# Substitutions in a minibinder against a DUF1492 domain-containing protein

The binder covered a largely helical surface of a DUF1492 domain-containing protein, where nonpolar side chains lay among charged ones beside a loop. All structures and binding outcomes described here came from prediction, and none from experiment.

Target sequence: MTDYKTVKAWFQQCRDGAAAVKAQKQKIQRIRDAAEKCTQSLNGMPTGGSSGDKVGDAVARLDAEERELKQMEQRLALLKMNATCRAYTGAVDPETVRQGDCIRMFYIESKHQPAIVEALGLCENSEVSKIIRRGCERLALLWDTLE

Starting minibinder, 94 residues: MPDRALITLEDLIELYRKAPRQVEGLEDAGTIKDIEELFERLGKKEKYTASEAAQAVFSVFARDVQENGPSEDMEELFYAFFRELVKIRARLLR

This is the structural model for those sequences.
């Protein structure tokens, strides 16, 4: 039987995926910065004619890492779109719509709870956690019917 | 149980036309065909539940991502469109 913790863990993949994409972008930027520094050192001190190999290696590495990023972004985009549909499944009144809103903002948009409180006009952070739990409990009851 | 909120095909087309205005820098020429393809899959009803409309939107954007790869513009358009669907449904249920 699916419980609300299983539903939460499933939605957590969106936050984990977003963090992984961010880390990959930072990795690519570090590689670009290193390649620029290498190009600058070539101006003054050739060391045996392999300078083109170093630039070519950096370009090839960047191409590989950018392809990985696109694959990660594709997987994440599909997950987030599916998660959005799941978050609002069966949302038929203002309360269940608010459950979808909190799940979307927290898991899919990776917002922290104070931002959700402000956006929705809620009283406090613990209200966000309670709304998310109620939403995940509702979704757990129908979880096996979702695609 | 809640009232049924029904969304017309014209409402969905209007949302598609309006949603790009909510996405900064988006200039979109191709998404009307994507919406029409989804409604072919839904049997071209005059009216949809919010859940049927959400599934239609998801199916087209997911297919586009699978065939053409991810695009920040298309992802933001999906979320803009979906937020408008949710607002319409909430308004109809008041």

Helices 3 and 4 of the binder, with the loop joining them, formed the starting interface. Each variant was made from the running best and compared with it.

## The loop between helices 3 and 4

P70E weakened the modelled interaction. The loop proline had rested against target E73 and Q74, whereas the variant could not be placed with confidence. Repulsion from target E73 or a loss of loop rigidity may have contributed.

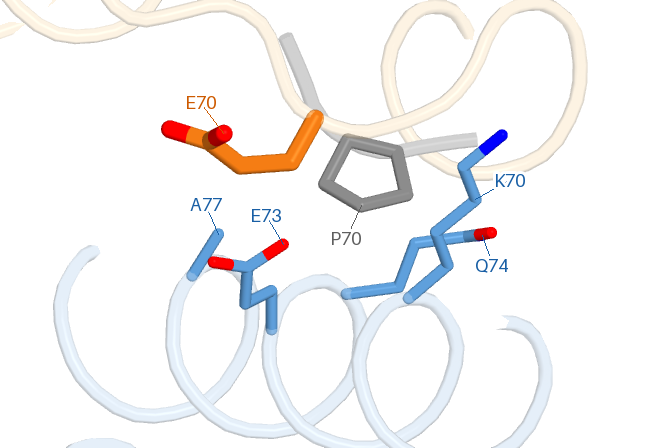
P70E near target E73, Q74 and A77, with the old side chain in gray, the new one in orange and target residues in blue. Here and below, any dashes link polar atoms that lie close in one sampled model; some don't hold up in repeat predictions, and the text doesn't count them.

The G69H variant was less likely to bind, by the model. This loop glycine had only grazed target Q74, and no reliable arrangement of the complex emerged with histidine. The loop may have needed the small size or backbone freedom of glycine.

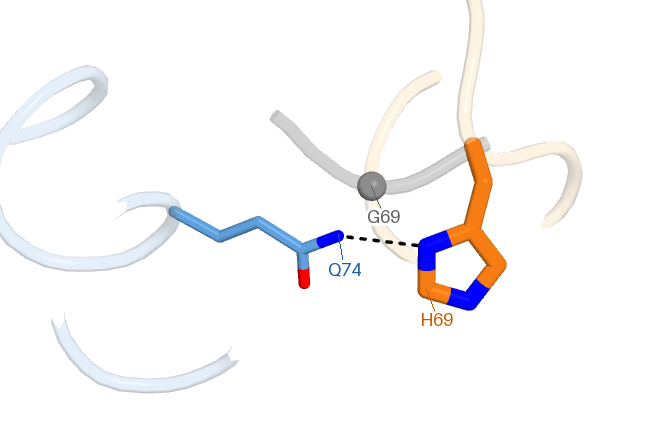
G69H beside target Q74.

## Helical faces and their charged border

E75Q, in helix 4, left the modelled interaction about the same. Glutamate had made only marginal contact with target A77, K80 and M81, while glutamine settled against M81. The charge apparently mattered little in this setting, and the starting design remained the running best.

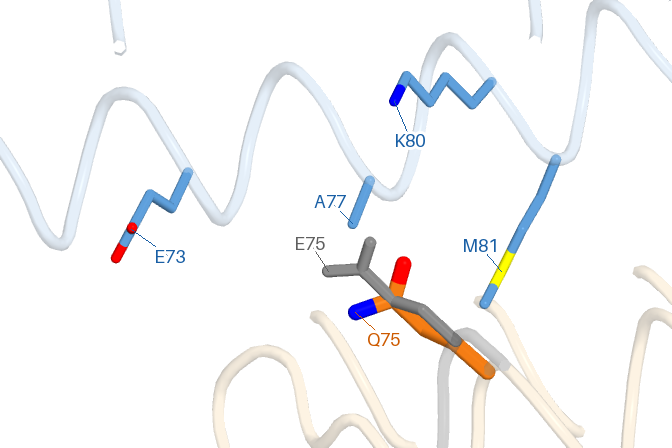
E75Q with target E73, A77, K80 and M81.

Y79T strengthened the modelled interaction and became the running best. The helix 4 tyrosine had lain against target T84 and I108, whereas threonine met target R104. Binder R83 gained a salt bridge to target D101, along with packing and a hydrogen bond to target Y88. Binder Q66 and L93 lost their respective contacts with target L78 and V92. Removing the bulky ring plausibly let helix 4 settle where R83 could engage.

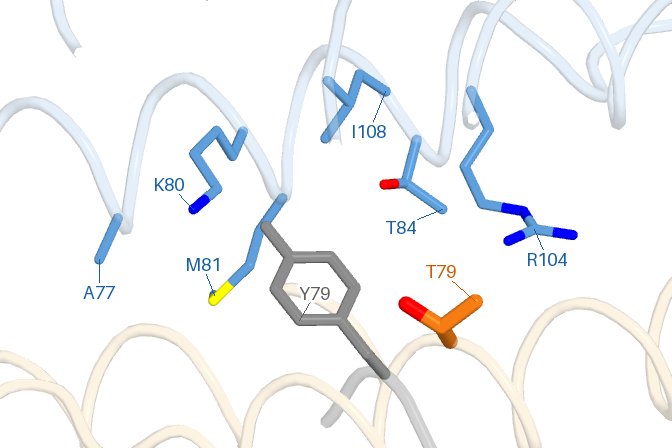
Y79T among target T84, R104 and I108.

F58Y, in helix 3, was about level by the score and was not retained. Both rings lay against target M81, N82 and C85, and binder Q66 recovered its contact with target L78. The site appeared to accommodate the hydroxyl without benefiting from it.

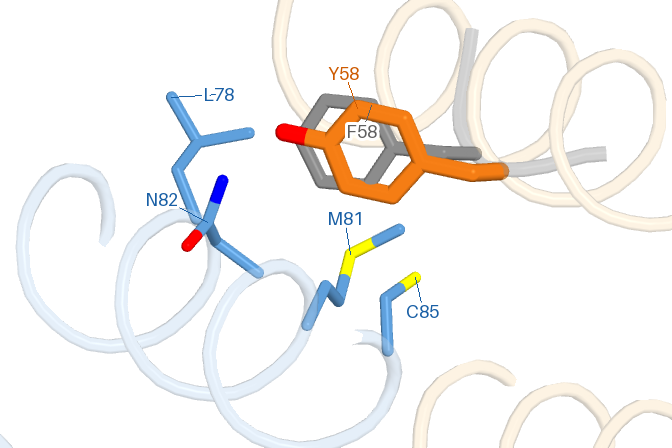
F58Y with target L78, M81, N82 and C85.

With R83Q, the modelled interaction became weaker. The helix 4 arginine had bonded to target D101 and Y88, despite the nearby positive charge of target R104, while glutamine scarcely reached any of them. Binder Q66 and L93 regained their earlier contacts, but these apparently did not compensate.

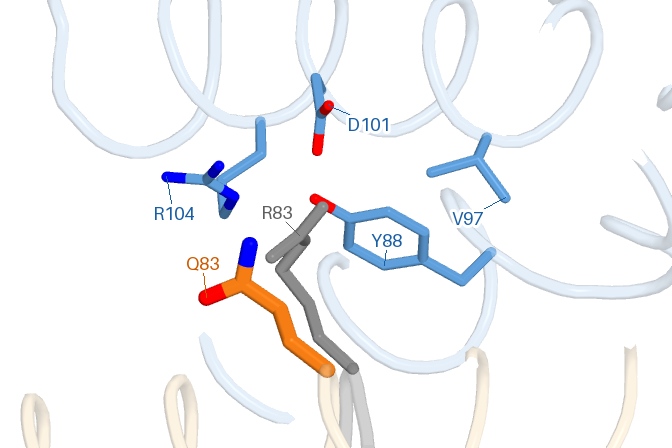
R83Q facing target Y88, D101 and R104.

A90V was superior by the score and was carried forward with Y79T. Alanine, late in helix 4, had touched V92 in the target loop, and valine extended that contact to target D93. The larger nonpolar surface probably outweighed the loss of the hydrogen bond between binder R83 and target Y88.

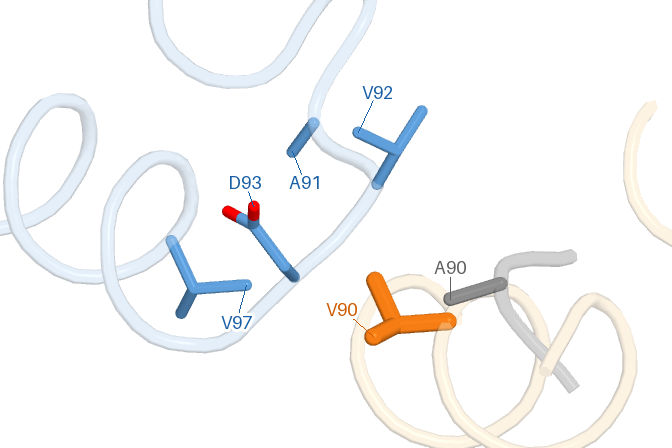
A90V beside target A91, V92, D93 and V97.

R83E made binding less likely, by the model. Glutamate formed a salt bridge with target R104, replacing arginine's bridge to target D101 and its packing against Y88. Binder V86 gained contact with target V97, but binder V90 lost target V92. Together with R83Q, this suggested that arginine's reach and particular partners mattered more than simply having a salt bridge.

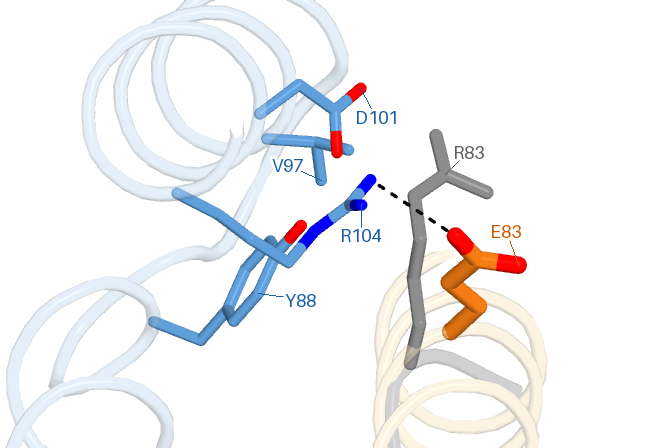
R83E with target Y88, D101 and R104.

## The nonpolar centre and its margins

The V65D variant was inferior by the score. Valine in helix 3 had contacted target L78, whereas aspartate found no stable partner. Binder P70 shifted from target E73 and Q74 to L78 and M81, and binder E75 exchanged a salt bridge it had by then formed with target K80 for contact with A77. A charge facing leucine probably unsettled this end of the interface.

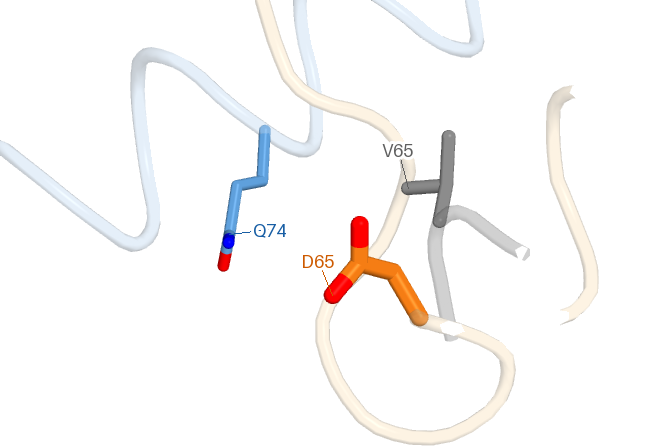
V65D near target Q74, with the old binder superimposed on the new pose.

F82I made the modelled interaction much stronger and joined Y79T+A90V in the running best. Isoleucine, in the middle of helix 4, kept the phenylalanine's contacts with target T84, C85 and Y88, while binder F78 newly reached target C85. The smaller, branched side chain may have allowed a closer fit, although so modest a change in contacts did not fully explain the size of the gain.

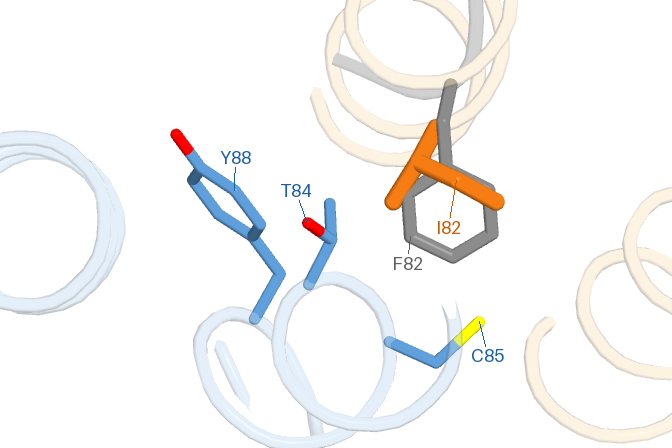
F82I against target T84, C85 and Y88.

V86Q was far inferior by the score. Valine and glutamine, a turn further along helix 4, both lay against target Y88, so the contacts did not account for the result. One possibility was the cost of partly burying a polar amide without a hydrogen-bond partner.

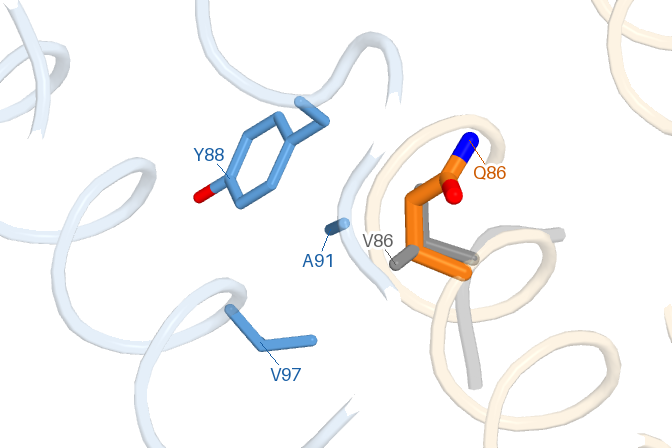
V86Q with target Y88, A91 and V97.

E75L gave a weaker modelled interaction. Leucine packed against target A77 and M81 but gave up the salt bridge to K80, and binder R89 lost its hydrogen bond to the backbone of target A91. The salt bridge had been absent when E75Q was tried, which may explain why removing the charge had been harmless then.

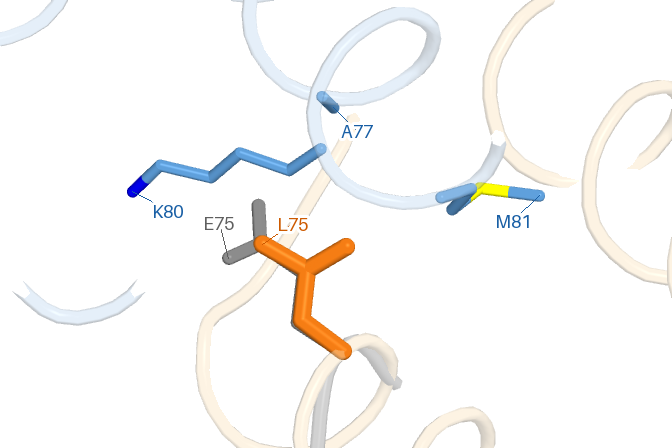
E75L beside target A77, K80 and M81.

With F78V, the design was much less likely to bind, by the model. The helix 4 phenylalanine had spanned target M81, T84 and C85, whereas valine reached only M81. A new contact between binder V65 and target Q74 apparently did little to offset the lost central packing.

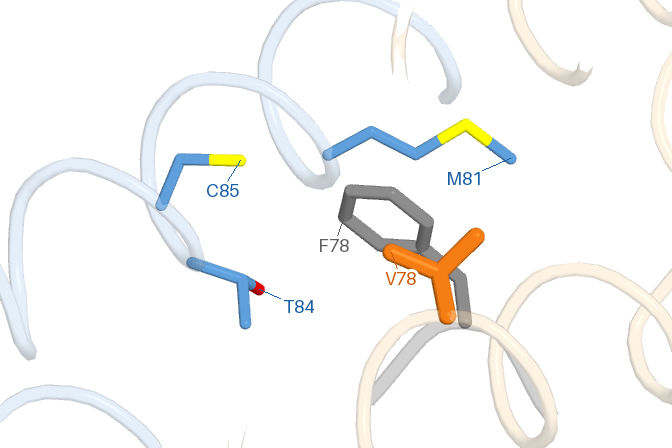
F78V facing target M81, T84 and C85.

## The chain ends and the helix 4 face

L93F greatly weakened the modelled interaction. In the running best, this leucine near the end of helix 4 again lay against target V92, but phenylalanine held no lasting contact with the target. The rigid ring may have fitted poorly beside the target loop.

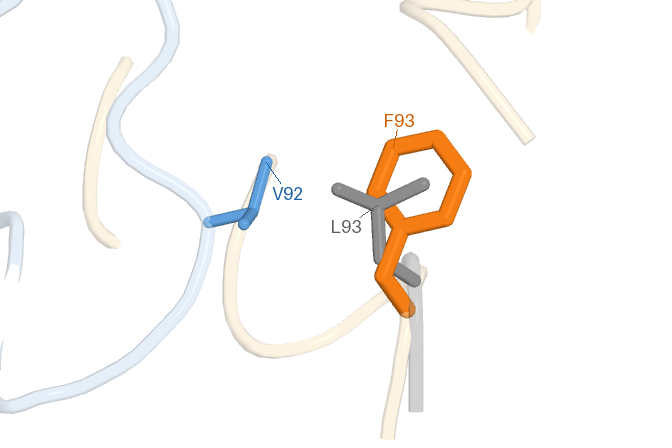
L93F near target V92.

F78Y proved far inferior by the score. Tyrosine kept the contacts with target M81 and T84 and added a hydrogen bond to the M81 backbone, but it lost target C85, and binder I82 lost target Y88. Accommodating the hydroxyl probably disturbed the surrounding packing. Taken with F78V, this pointed to a site closely matched to phenylalanine.

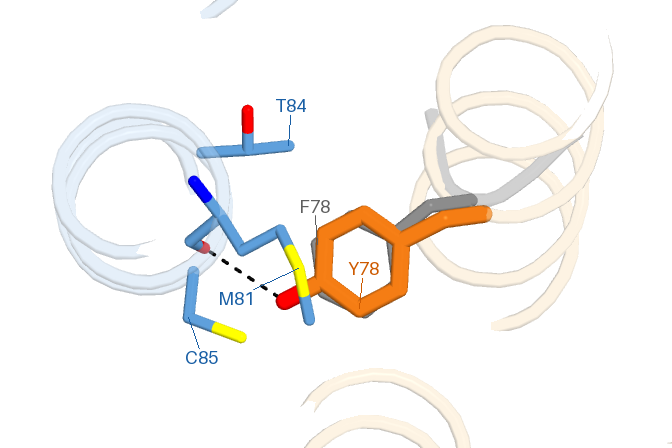
F78Y with target M81, T84 and C85.

M1V left the design much less likely to bind, by the model. The binder's N-terminal methionine had reached target V92, while the shorter valine made no persistent contact. Lost reach was a plausible cause, though it explained so large an effect only in part.

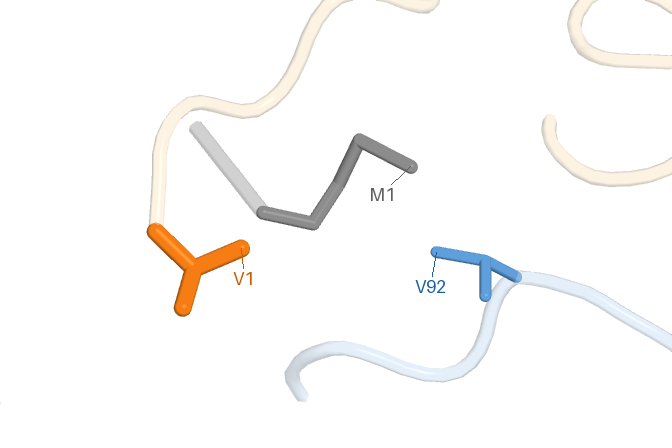
M1V near target V92.

## The interface as a whole

The best design overall carried Y79T+F82I+A90V. It was far superior to the starting design by the score, and its interface was predicted with confidence.

Final sequence: MPDRALITLEDLIELYRKAPRQVEGLEDAGTIKDIEELFERLGKKEKYTASEAAQAVFSVFARDVQENGPSEDMEELFTAFIRELVKIRVRLLR

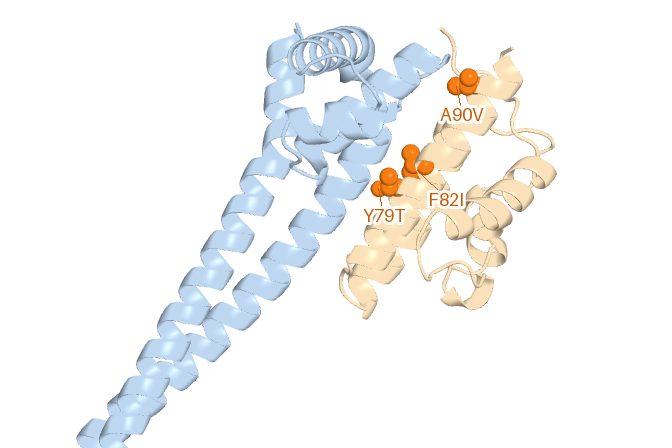
The final complex, with the target in pale blue, the binder in pale orange and side chains that differ from the start as orange spheres.

The predictions favored close nonpolar packing over target M81, T84, C85 and Y88. On the binder, this meant phenylalanine at 78, isoleucine at 82 and valine at 86, supported by F61 and either phenylalanine or tyrosine at 58. More bulk was not consistently useful, since threonine at 79 and isoleucine at 82 were preferred to the original rings. On either side, binder V65 covered target L78, while binder M1, V90 and L93 gathered around target V92.

Along the border, the predictions favored binder R83 paired with target D101 and binder E75 with target K80, with glycine and proline retained at binder positions 69 and 70. They disfavored a charge at binder position 65, a polar amide at 86, a ring at 93, a shorter side chain at 1, and either a smaller side chain or an added hydroxyl at 78. A new salt bridge or hydrogen bond brought no predicted benefit where it cost established contacts with target Y88.